Designing an antibody Fv against Rho GTPase-activating protein 12

Our target is Rho GTPase-activating protein 12 from Heterocephalus glaber, represented by this sequence: MKMADRSRKTVPGQVYIEVEYDYEYEAKDRKVVIKQGERYILVKKTNDGWWQVKPDENAKAFYVPAQYVKELTSET

Here is the starting Fv, numbered sequentially along each chain: VH: EVQLQQSGADLVKPGASVKLSCTASGFTFNILDMHWVKQRPEQGLEWIGRIILIIGSTKYDPKFQGKATITTDTSSNTAYLQLSSLTSEDTAVYYCASQNFLGEPQEWYWGQGTSVTVSS VL: DIQMTQSPASLSASVGETVTITCRASGNIDDDLAWYQQKQGKSPQLLVYSASNLADGVPSRFSGSGSGTQYSLKINSLQPEDFGSYYCQHPGFNTTTFGGGTKLEIK

Predicted complex (target, then binder):
Amino acid sequence: MKMADRSRKTVPGQVYIEVEYDYEYEAKDRKVVIKQGERYILVKKTNDGWWQVKPDENAKAFYVPAQYVKELTSET
Amino acid sequence: EVQLQQSGADLVKPGASVKLSCTASGFTFNILDMHWVKQRPEQGLEWIGRIILIIGSTKYDPKFQGKATITTDTSSNTAYLQLSSLTSEDTAVYYCASQNFLGEPQEWYWGQGTSVTVSS
Amino acid sequence: DIQMTQSPASLSASVGETVTITCRASGNIDDDLAWYQQKQGKSPQLLVYSASNLADGVPSRFSGSGSGTQYSLKINSLQPEDFGSYYCQHPGFNTTTFGGGTKLEIK
Repeated sequence: MKMADRSRKTVPGQVYIEVEYDYEYEAKDRKVVIKQGERYILVKKTNDGWWQVKPDENAKAFYVPAQYVKELTSET
Repeated sequence: EVQLQQSGADLVKPGASVKLSCTASGFTFNILDMHWVKQRPEQGLEWIGRIILIIGSTKYDPKFQGKATITTDTSSNTAYLQLSSLTSEDTAVYYCASQNFLGEPQEWYWGQGTSVTVSS
Repeated sequence: DIQMTQSPASLSASVGETVTITCRASGNIDDDLAWYQQKQGKSPQLLVYSASNLADGVPSRFSGSGSGTQYSLKINSLQPEDFGSYYCQHPGFNTTTFGGGTKLEIK
């Protein structure tokens, strides 16, 4: 059994979140799905309820409920 | 998209309180941010405050601290604005507006407005 | 807190003219600016979001531009239905700020 290597997705100096609870919603022409254990770049804590995140530097950002994610501590 | 229906006009006496309602439909209420905006006759738009429904958090412009209270009833998809200790300065149209972070958060959807008249 | 200074406060123009309304922010707002139109007795209607994106159904004679602290709404070839009030808005992080408004009247 192969464990997910979450450390391979992080870049020193970038802040990441990890999804704590599954969540999905539809916005306009797309469905957004986040699954427990997934990691995203934290772009901005937009307000206390909504954080902006993205999958990688070149991807489009989207919003997630802050209570469904946790901010990861950098290891440098 | 989101549709907001506001309560009807109120004529009230100085010193009283009034509670305005804003009922949302056509979207999931709990994930909206809800705003209240004041407009006095022939004047501009003044932001009163907002509630972030997913966490139940309110914030007010300092000018409205102690004057305005925002509450909600999630079972009826309704946000409320209570105004206390009314004076003639409170005579205005009051709008509710919704902000949806699952869509375009800068694209607000507005209610039709509620006229409040404070007369002695 | 970001303060929004909108000018002019009032503007008289004729049908067919081109007008420009400006908003200046007290600090950099990174295109986080919307423009609204409000006709007498009606709710505000979104015209532009993110400084330059037209909202659905808004005629192409409207355009938004600017960056940093300086933003403009331009209305080319004014039509009779364009007269009314205009507001800029900075939606902000946890608060929102409206400009003071511009009343656009027929000359």

Every structure and outcome here is computed rather than measured, with each predicted complex judged at its interface.

The first trial changes VH aspartate 33 to phenylalanine and VL phenylalanine 93 to tyrosine. The aspartate hydrogen-bonds to target Asn47 and Trp50, while VL Phe93 lies along target Lys45, Thr46 and Asn47. By the score, the result is far inferior, so the parent sequence, our best so far, stays. No reliable pose emerges, perhaps because a bulky ring cannot replace the aspartate's polar contacts.

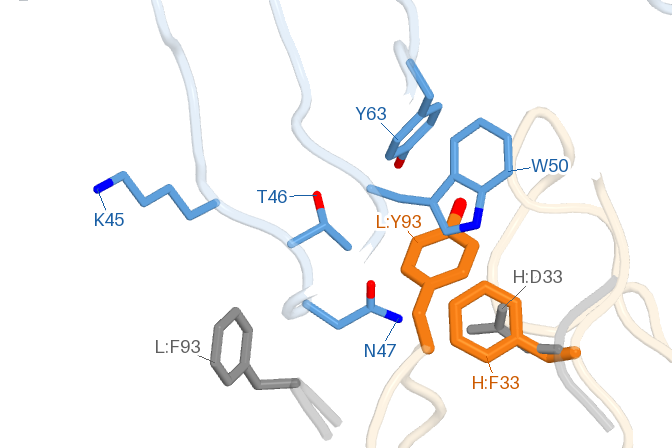
VL phenylalanine 93 to tyrosine and VH aspartate 33 to phenylalanine are overlaid on the parent pose, with old side chains gray, new ones orange, and target residues including Asn47 and Trp50 blue. Only one of the repeated predictions is pictured each time, with dashes for its possible hydrogen bonds; the description keeps to bonds found in a majority of the models.

Next, in CDR-H3, we take VH phenylalanine 101 to asparagine, leucine 102 to isoleucine and proline 105 to tyrosine. On the target, the phenylalanine touches Thr46, Trp50 and Tyr63, the leucine Tyr25 and Ala27, and the proline Tyr63. This variant is superior and becomes the parent sequence. VH Asn101 keeps both aromatic neighbors and adds a backbone hydrogen bond with target Tyr25, VH Ile102 meets target Ala27 and Lys28, and VH Tyr105 only grazes target Tyr63. VH Glu104 also picks up target Gln52 and Lys60, so the loop as a whole may sit better.

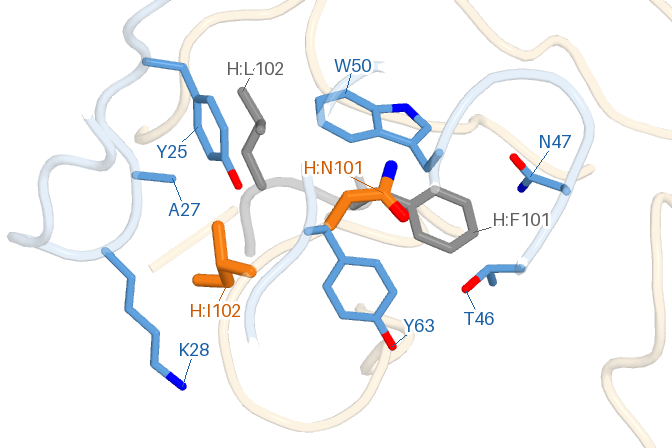
VH leucine 102 to isoleucine and phenylalanine 101 to asparagine appear with target Tyr25, Lys28, Trp50 and Tyr63.

Now consider VH phenylalanine 27 to glutamate and aspartate 33 to serine. The ring rests on target Ala27 and Lys28, and the aspartate bonds to target Asn47 and Trp50. The pair proves far inferior. The pose shifts, VH Ser33 finds no lasting partner, and VH Glu27 lands near target Glu26. Lost hydrogen bonds and charge repulsion could both contribute.

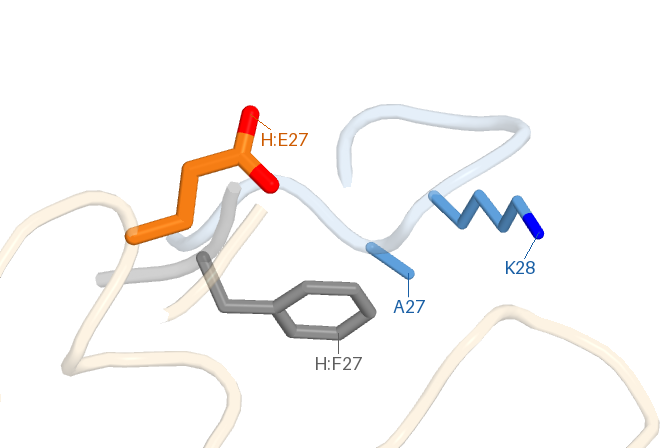
VH phenylalanine 27 to glutamate is shown beside target Ala27 and Lys28.

The fourth trial takes VH glutamate 107 to lysine and tyrosine 109 to glycine. The glutamate has no consistent contact, while the tyrosine hydrogen-bonds to target Lys28. The score marks this far inferior, and the Fv cannot be placed with confidence. Removing that lysine's partner while adding positive charge nearby is a plausible cause.

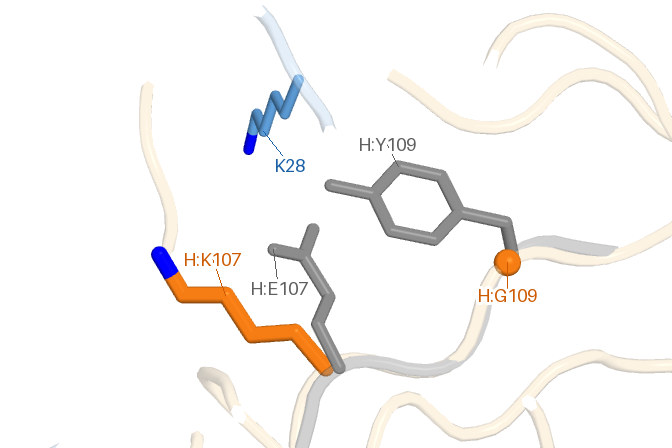
VH tyrosine 109 to glycine and glutamate 107 to lysine are overlaid on the parent pose near target Lys28.

We turn to VH isoleucine 54 to leucine and glycine 103 to leucine. The isoleucine covers target Gly49 and Trp50, and the glycine brushes target Arg30 and Ala61 through Tyr63. This is far inferior to the parent sequence. VH Leu54 moves to target Pro65, and VH Leu103 reaches target Ala27, Arg30, Val32 and Phe62. However, VH Asp33 and Asn101 both lose target Trp50, which may outweigh the new packing.

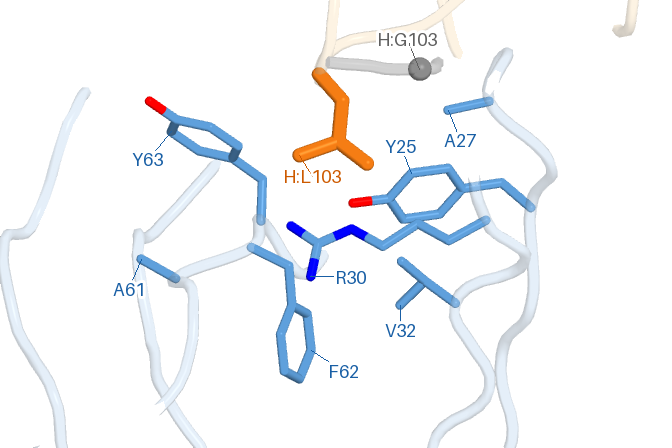
VH glycine 103 to leucine is shown in the variant's pose, among target Ala27, Arg30, Val32 and Phe62.

Another trial combines VH aspartate 33 to glutamate, VH isoleucine 54 to valine and VL asparagine 94 to serine. Their target partners are, respectively, Asn47 and Trp50, Gly49 and Trp50, and Asp48. The outcome is far inferior, with no dependable pose. These mutations are conservative, but each alters side-chain length, and the hydrogen bonds here may need an exact reach.

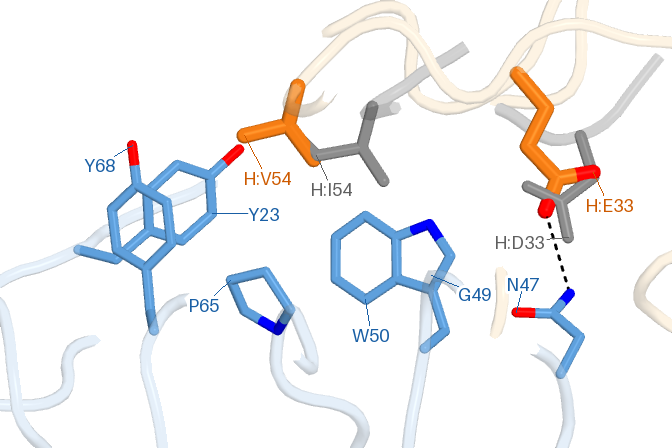
VH isoleucine 54 to valine and aspartate 33 to glutamate appear with target Asn47, Gly49 and Trp50.

What about VH phenylalanine 27 to leucine with VH asparagine 101 to valine? The ring contacts target Ala27 and Lys28, and the asparagine target Tyr25, Trp50 and Tyr63. By the score, it is inferior. VH Leu27 merely skims target Glu26, and VH Val101 retains only target Trp50, so thinner contact probably explains the decline.

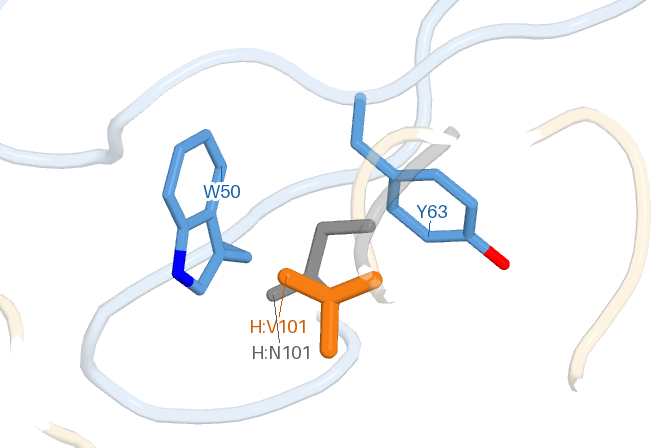
VH asparagine 101 to valine is drawn with target Trp50 and Tyr63.

The eighth trial changes VH asparagine 101 to phenylalanine and VL phenylalanine 93 to tyrosine. The asparagine touches target Tyr25, Trp50 and Tyr63, and the VL ring spans target Lys45 through Asp48. The result is far superior, and both mutations enter the parent sequence. The restored VH Phe101 sits against target Thr46, Trp50 and Tyr63, while VL Tyr93 meets target Lys44 and Thr46 and makes a backbone hydrogen bond with target Asn47. Aromatic rings seem to suit this patch, though we cannot divide the credit. The tyrosine's presence here suggests that replacing VH Asp33 was the first trial's problem.

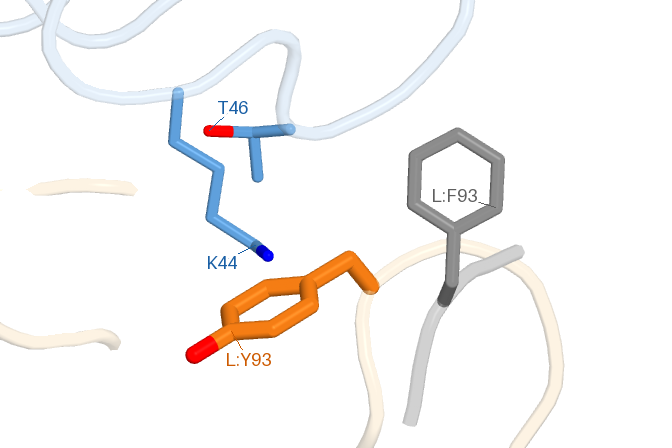
VL phenylalanine 93 to tyrosine is shown in the variant's pose, beside target Lys44 and Thr46.

From there we try VH glutamate 104 to leucine, VH glutamate 107 to leucine and VL asparagine 94 to threonine. In this parent, VH Glu104 bonds to the backbone of target Ala61, VH Glu107 forms a salt bridge with target Lys28, and VL Asn94 grazes target Asn47. The variant comes out far inferior. It docks differently, with the salt bridge gone and VH Leu104 making a backbone hydrogen bond with target Trp50. The glutamates may help orient the loop.

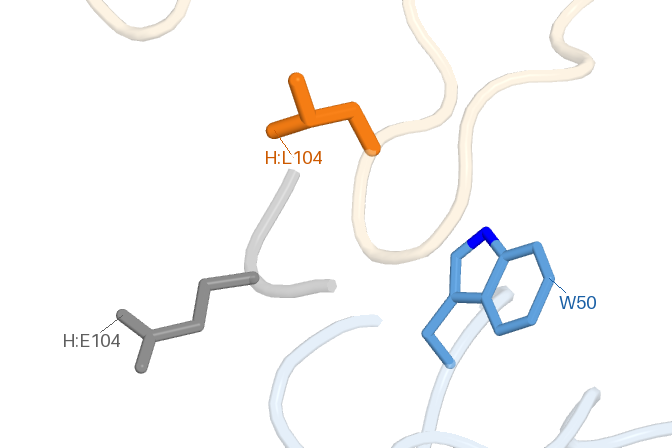
VH glutamate 104 to leucine is shown in the variant's pose, with target Trp50.

Next come VH isoleucine 54 to valine, isoleucine 55 to serine and tyrosine 109 to glutamine. Together the isoleucines contact target Asp48, Gly49, Trp50 and Gln67, while the tyrosine now just brushes target Lys28. This scores as far inferior. In a shifted pose, VH Val54 loses target Trp50, VH Ser55 scarcely reaches target Asp48, and VH Gln109 has no stable contact. The smaller CDR-H2 side chains probably leave this target turn poorly covered.

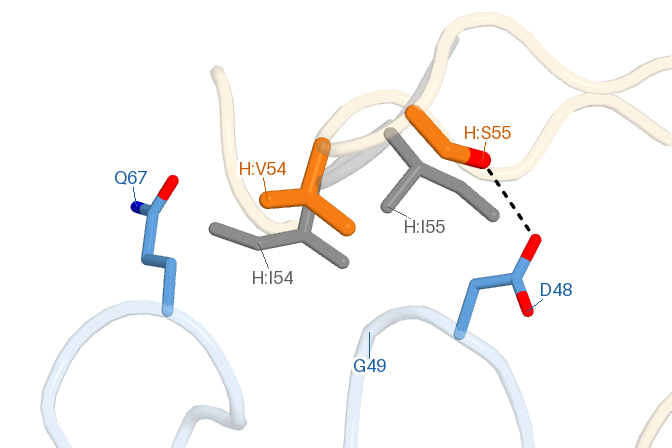
VH isoleucine 54 to valine and isoleucine 55 to serine appear in the variant's pose, with target Asp48, Gly49 and Gln67.

Now take VH isoleucine 102 to leucine and VL tyrosine 93 to phenylalanine, both starting residues. The isoleucine touches target Ala27 and Lys28, and the tyrosine target Lys44, Thr46 and Asn47. Going back is far inferior. VH Leu102 keeps the same neighbors, but VL Phe93 lacks the hydrogen bond with target Asn47, and the VH Glu107 salt bridge disappears. Small changes in shape may disturb contacts elsewhere.

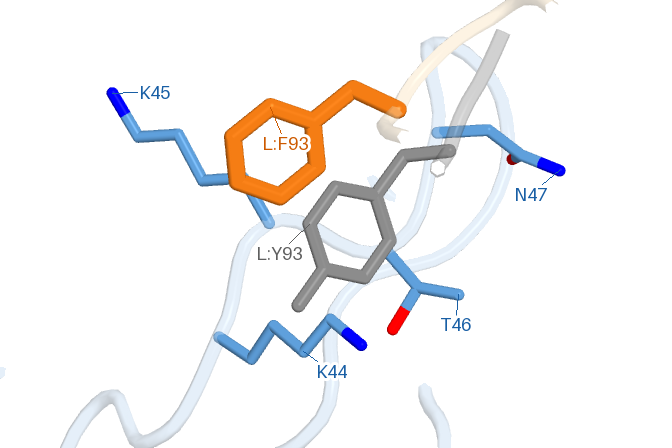
VL tyrosine 93 to phenylalanine is shown in the variant's pose, along target Lys44 through Asn47.

The twelfth trial joins VH phenylalanine 27 to glutamine, VH glutamate 107 to lysine and VL tyrosine 93 to phenylalanine. On the target, the first touches Ala27, the second Lys28, and the third Lys44, Thr46 and Asn47. The score finds it far inferior. The pose moves, and although VL Phe93 keeps the backbone hydrogen bond, VH Lys107 and Ile102 both miss target Lys28. Charge reversal is a likely contributor.

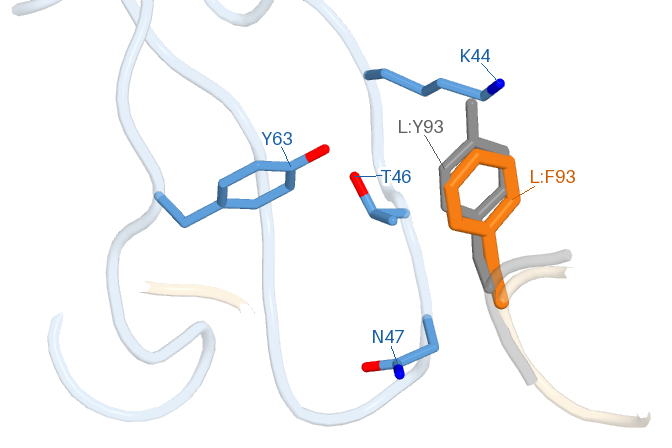
VL tyrosine 93 to phenylalanine appears with target Lys44, Thr46, Asn47 and Tyr63.

Suppose we change VH phenylalanine 101 to leucine and VL tyrosine 93 to arginine. Both rings touch target Thr46, the first also meeting target Trp50 and Tyr63, the second target Lys44 and Asn47. The result is inferior. VL Arg93 gains a salt bridge with target Asp48, but neither new residue packs against target Thr46, and the VH Glu107 bridge is lost. The new charge pair apparently does not compensate.

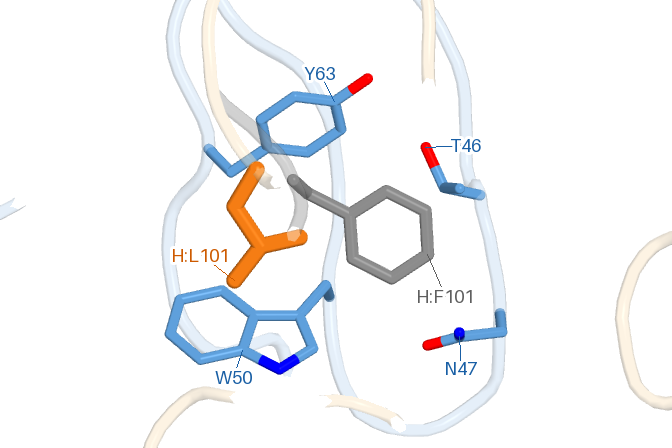
VH phenylalanine 101 to leucine is drawn among target Thr46, Asn47, Trp50 and Tyr63.

Then we have VH aspartate 33 to glycine and isoleucine 55 to valine. The aspartate bonds to target Asn47, and the isoleucine lies over target Asp48 and Gly49. This pair is inferior by the score. VH Val55 keeps those neighbors and adds target Gln67, whereas VH Gly33 holds nothing. VH Ile31 loses its packing on target Tyr25 and Trp50, a cost that new backbone hydrogen bonds nearby seem unable to repay.

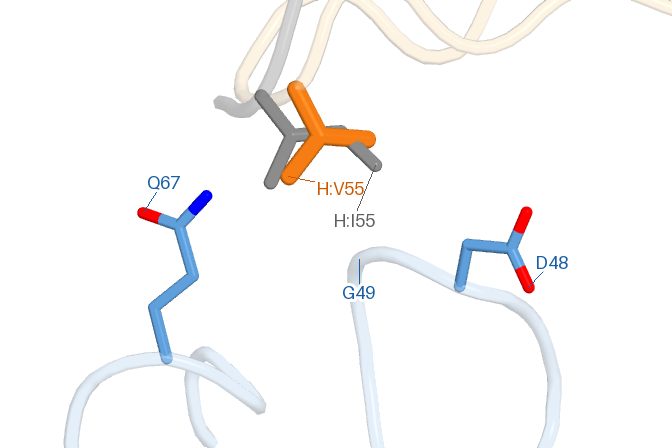
VH isoleucine 55 to valine appears beside target Asp48, Gly49 and Gln67.

The next trial takes VH phenylalanine 27 to tyrosine, glycine 103 to leucine and tyrosine 109 to phenylalanine. The first rests on target Ala27, the second skims target Arg30 and Ala61 through Tyr63, and the third grazes target Lys28. It is far inferior. VH Tyr27 adds target Lys28 and VH Leu103 leans on target Arg30, yet the VH Glu107 salt bridge breaks, possibly because added bulk rearranges the loop.

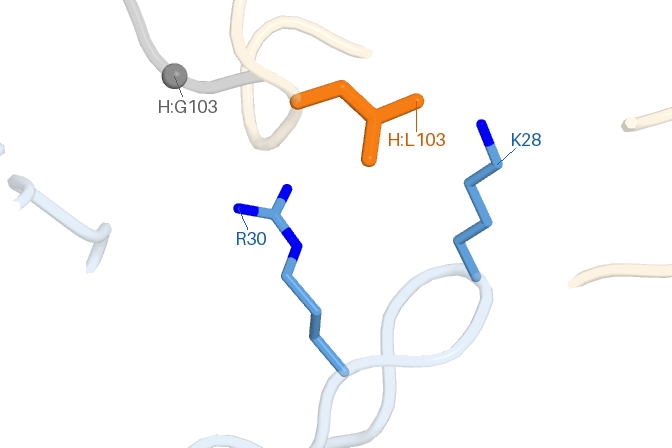
VH glycine 103 to leucine is shown in the variant's pose, with target Lys28 and Arg30.

We now pair VH isoleucine 102 to leucine with VH glycine 103 to leucine. The isoleucine contacts target Ala27 and Lys28, and the glycine has the light contacts just described. By the score, this is far inferior. VH Leu103 meets target Arg30, but target Lys28 loses both that packing partner and its salt bridge. Leucine seems unsuited to VH position 103, although it is never tested alone.

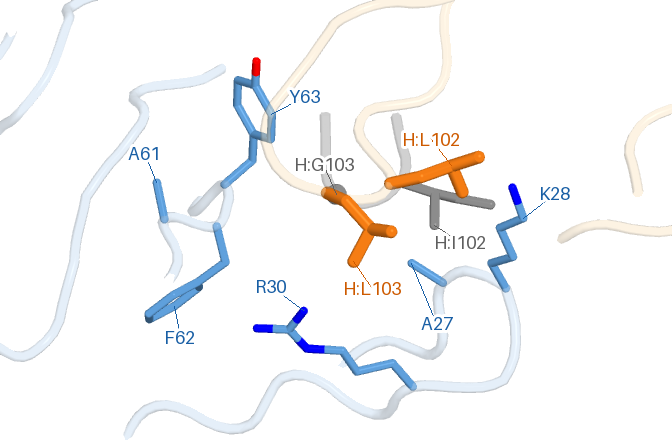
VH isoleucine 102 to leucine and glycine 103 to leucine appear with target Ala27, Lys28 and Arg30.

Now consider VH asparagine 30 to threonine and VL proline 91 to valine, where neither old residue consistently touches the target. The variant is superior and becomes the parent sequence. Neither new residue makes steady contact, and VH Phe101 loses target Thr46, so the contacts do not explain the gain.

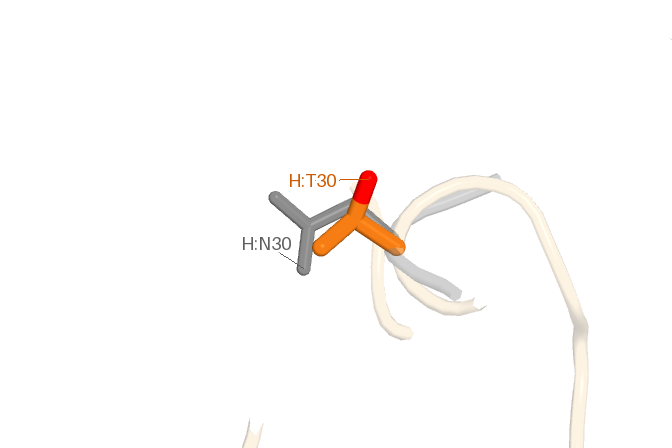
VH asparagine 30 to threonine is shown with no target residue near enough to draw.

From this parent we try VH isoleucine 55 to asparagine and phenylalanine 101 to proline. The isoleucine covers target Asp48 and Gly49, and the ring target Trp50 and Tyr63. The outcome is far inferior. VH Asn55 hydrogen-bonds to the backbone of target Asp48, but VH Pro101 keeps only target Trp50, and VH Ile102 and Glu104 lose contacts too. Proline may distort CDR-H3, compounding the lost packing.

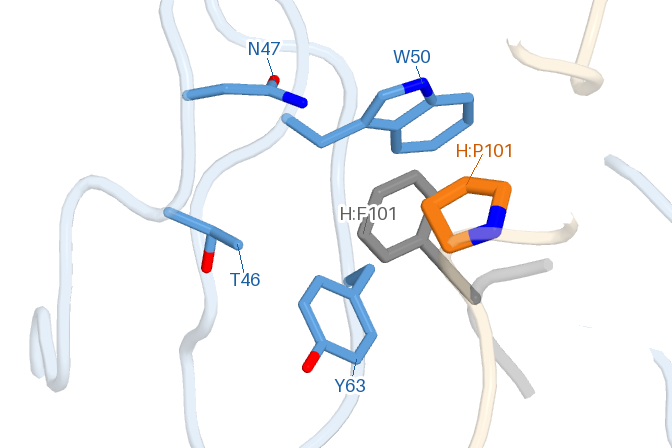
VH phenylalanine 101 to proline is drawn with target Thr46, Asn47, Trp50 and Tyr63.

The best design therefore comes from the seventeenth trial. It carries VH Thr30, Ile102 and Tyr105 with VL Val91 and Tyr93, has a confidently predicted interface, and is far superior to the start by the score.

Its sequence is: VH: EVQLQQSGADLVKPGASVKLSCTASGFTFTILDMHWVKQRPEQGLEWIGRIILIIGSTKYDPKFQGKATITTDTSSNTAYLQLSSLTSEDTAVYYCASQNFIGEYQEWYWGQGTSVTVSS VL: DIQMTQSPASLSASVGETVTITCRASGNIDDDLAWYQQKQGKSPQLLVYSASNLADGVPSRFSGSGSGTQYSLKINSLQPEDFGSYYCQHVGYNTTTFGGGTKLEIK

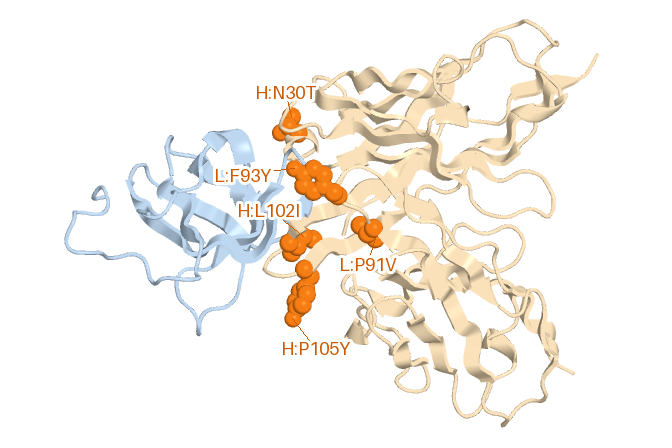
The whole final complex shows the target in pale blue, the Fv in pale orange, and side chains that differ from the start as orange spheres.

So what does this target want? The predictions favor hydrophobic cover around target Trp50, with phenylalanine at VH 101 also reaching target Tyr63, and isoleucines at VH 31, 52, 54 and 55 covering target Asn47 through Trp50. Around target Asn47 and Asp48, they favor side chains that can hydrogen-bond: VH Asp33, VL Tyr93 and VL Asn94. They also favor acidic partners for target lysines, VH Glu107 for Lys28 and VL Asp32 for Lys44, with VH Ile102 against target Lys28 and VH Glu104 along target Lys60 and Ala61.

Because the mutations come in groups, advice about any single position is an inference. With that caution, the predictions argue against replacing VH Asp33, shrinking the CDR-H2 isoleucines, giving up the ring at VH 101, adding bulk at VH Gly103, or bringing like charges near target Glu26 and Lys28.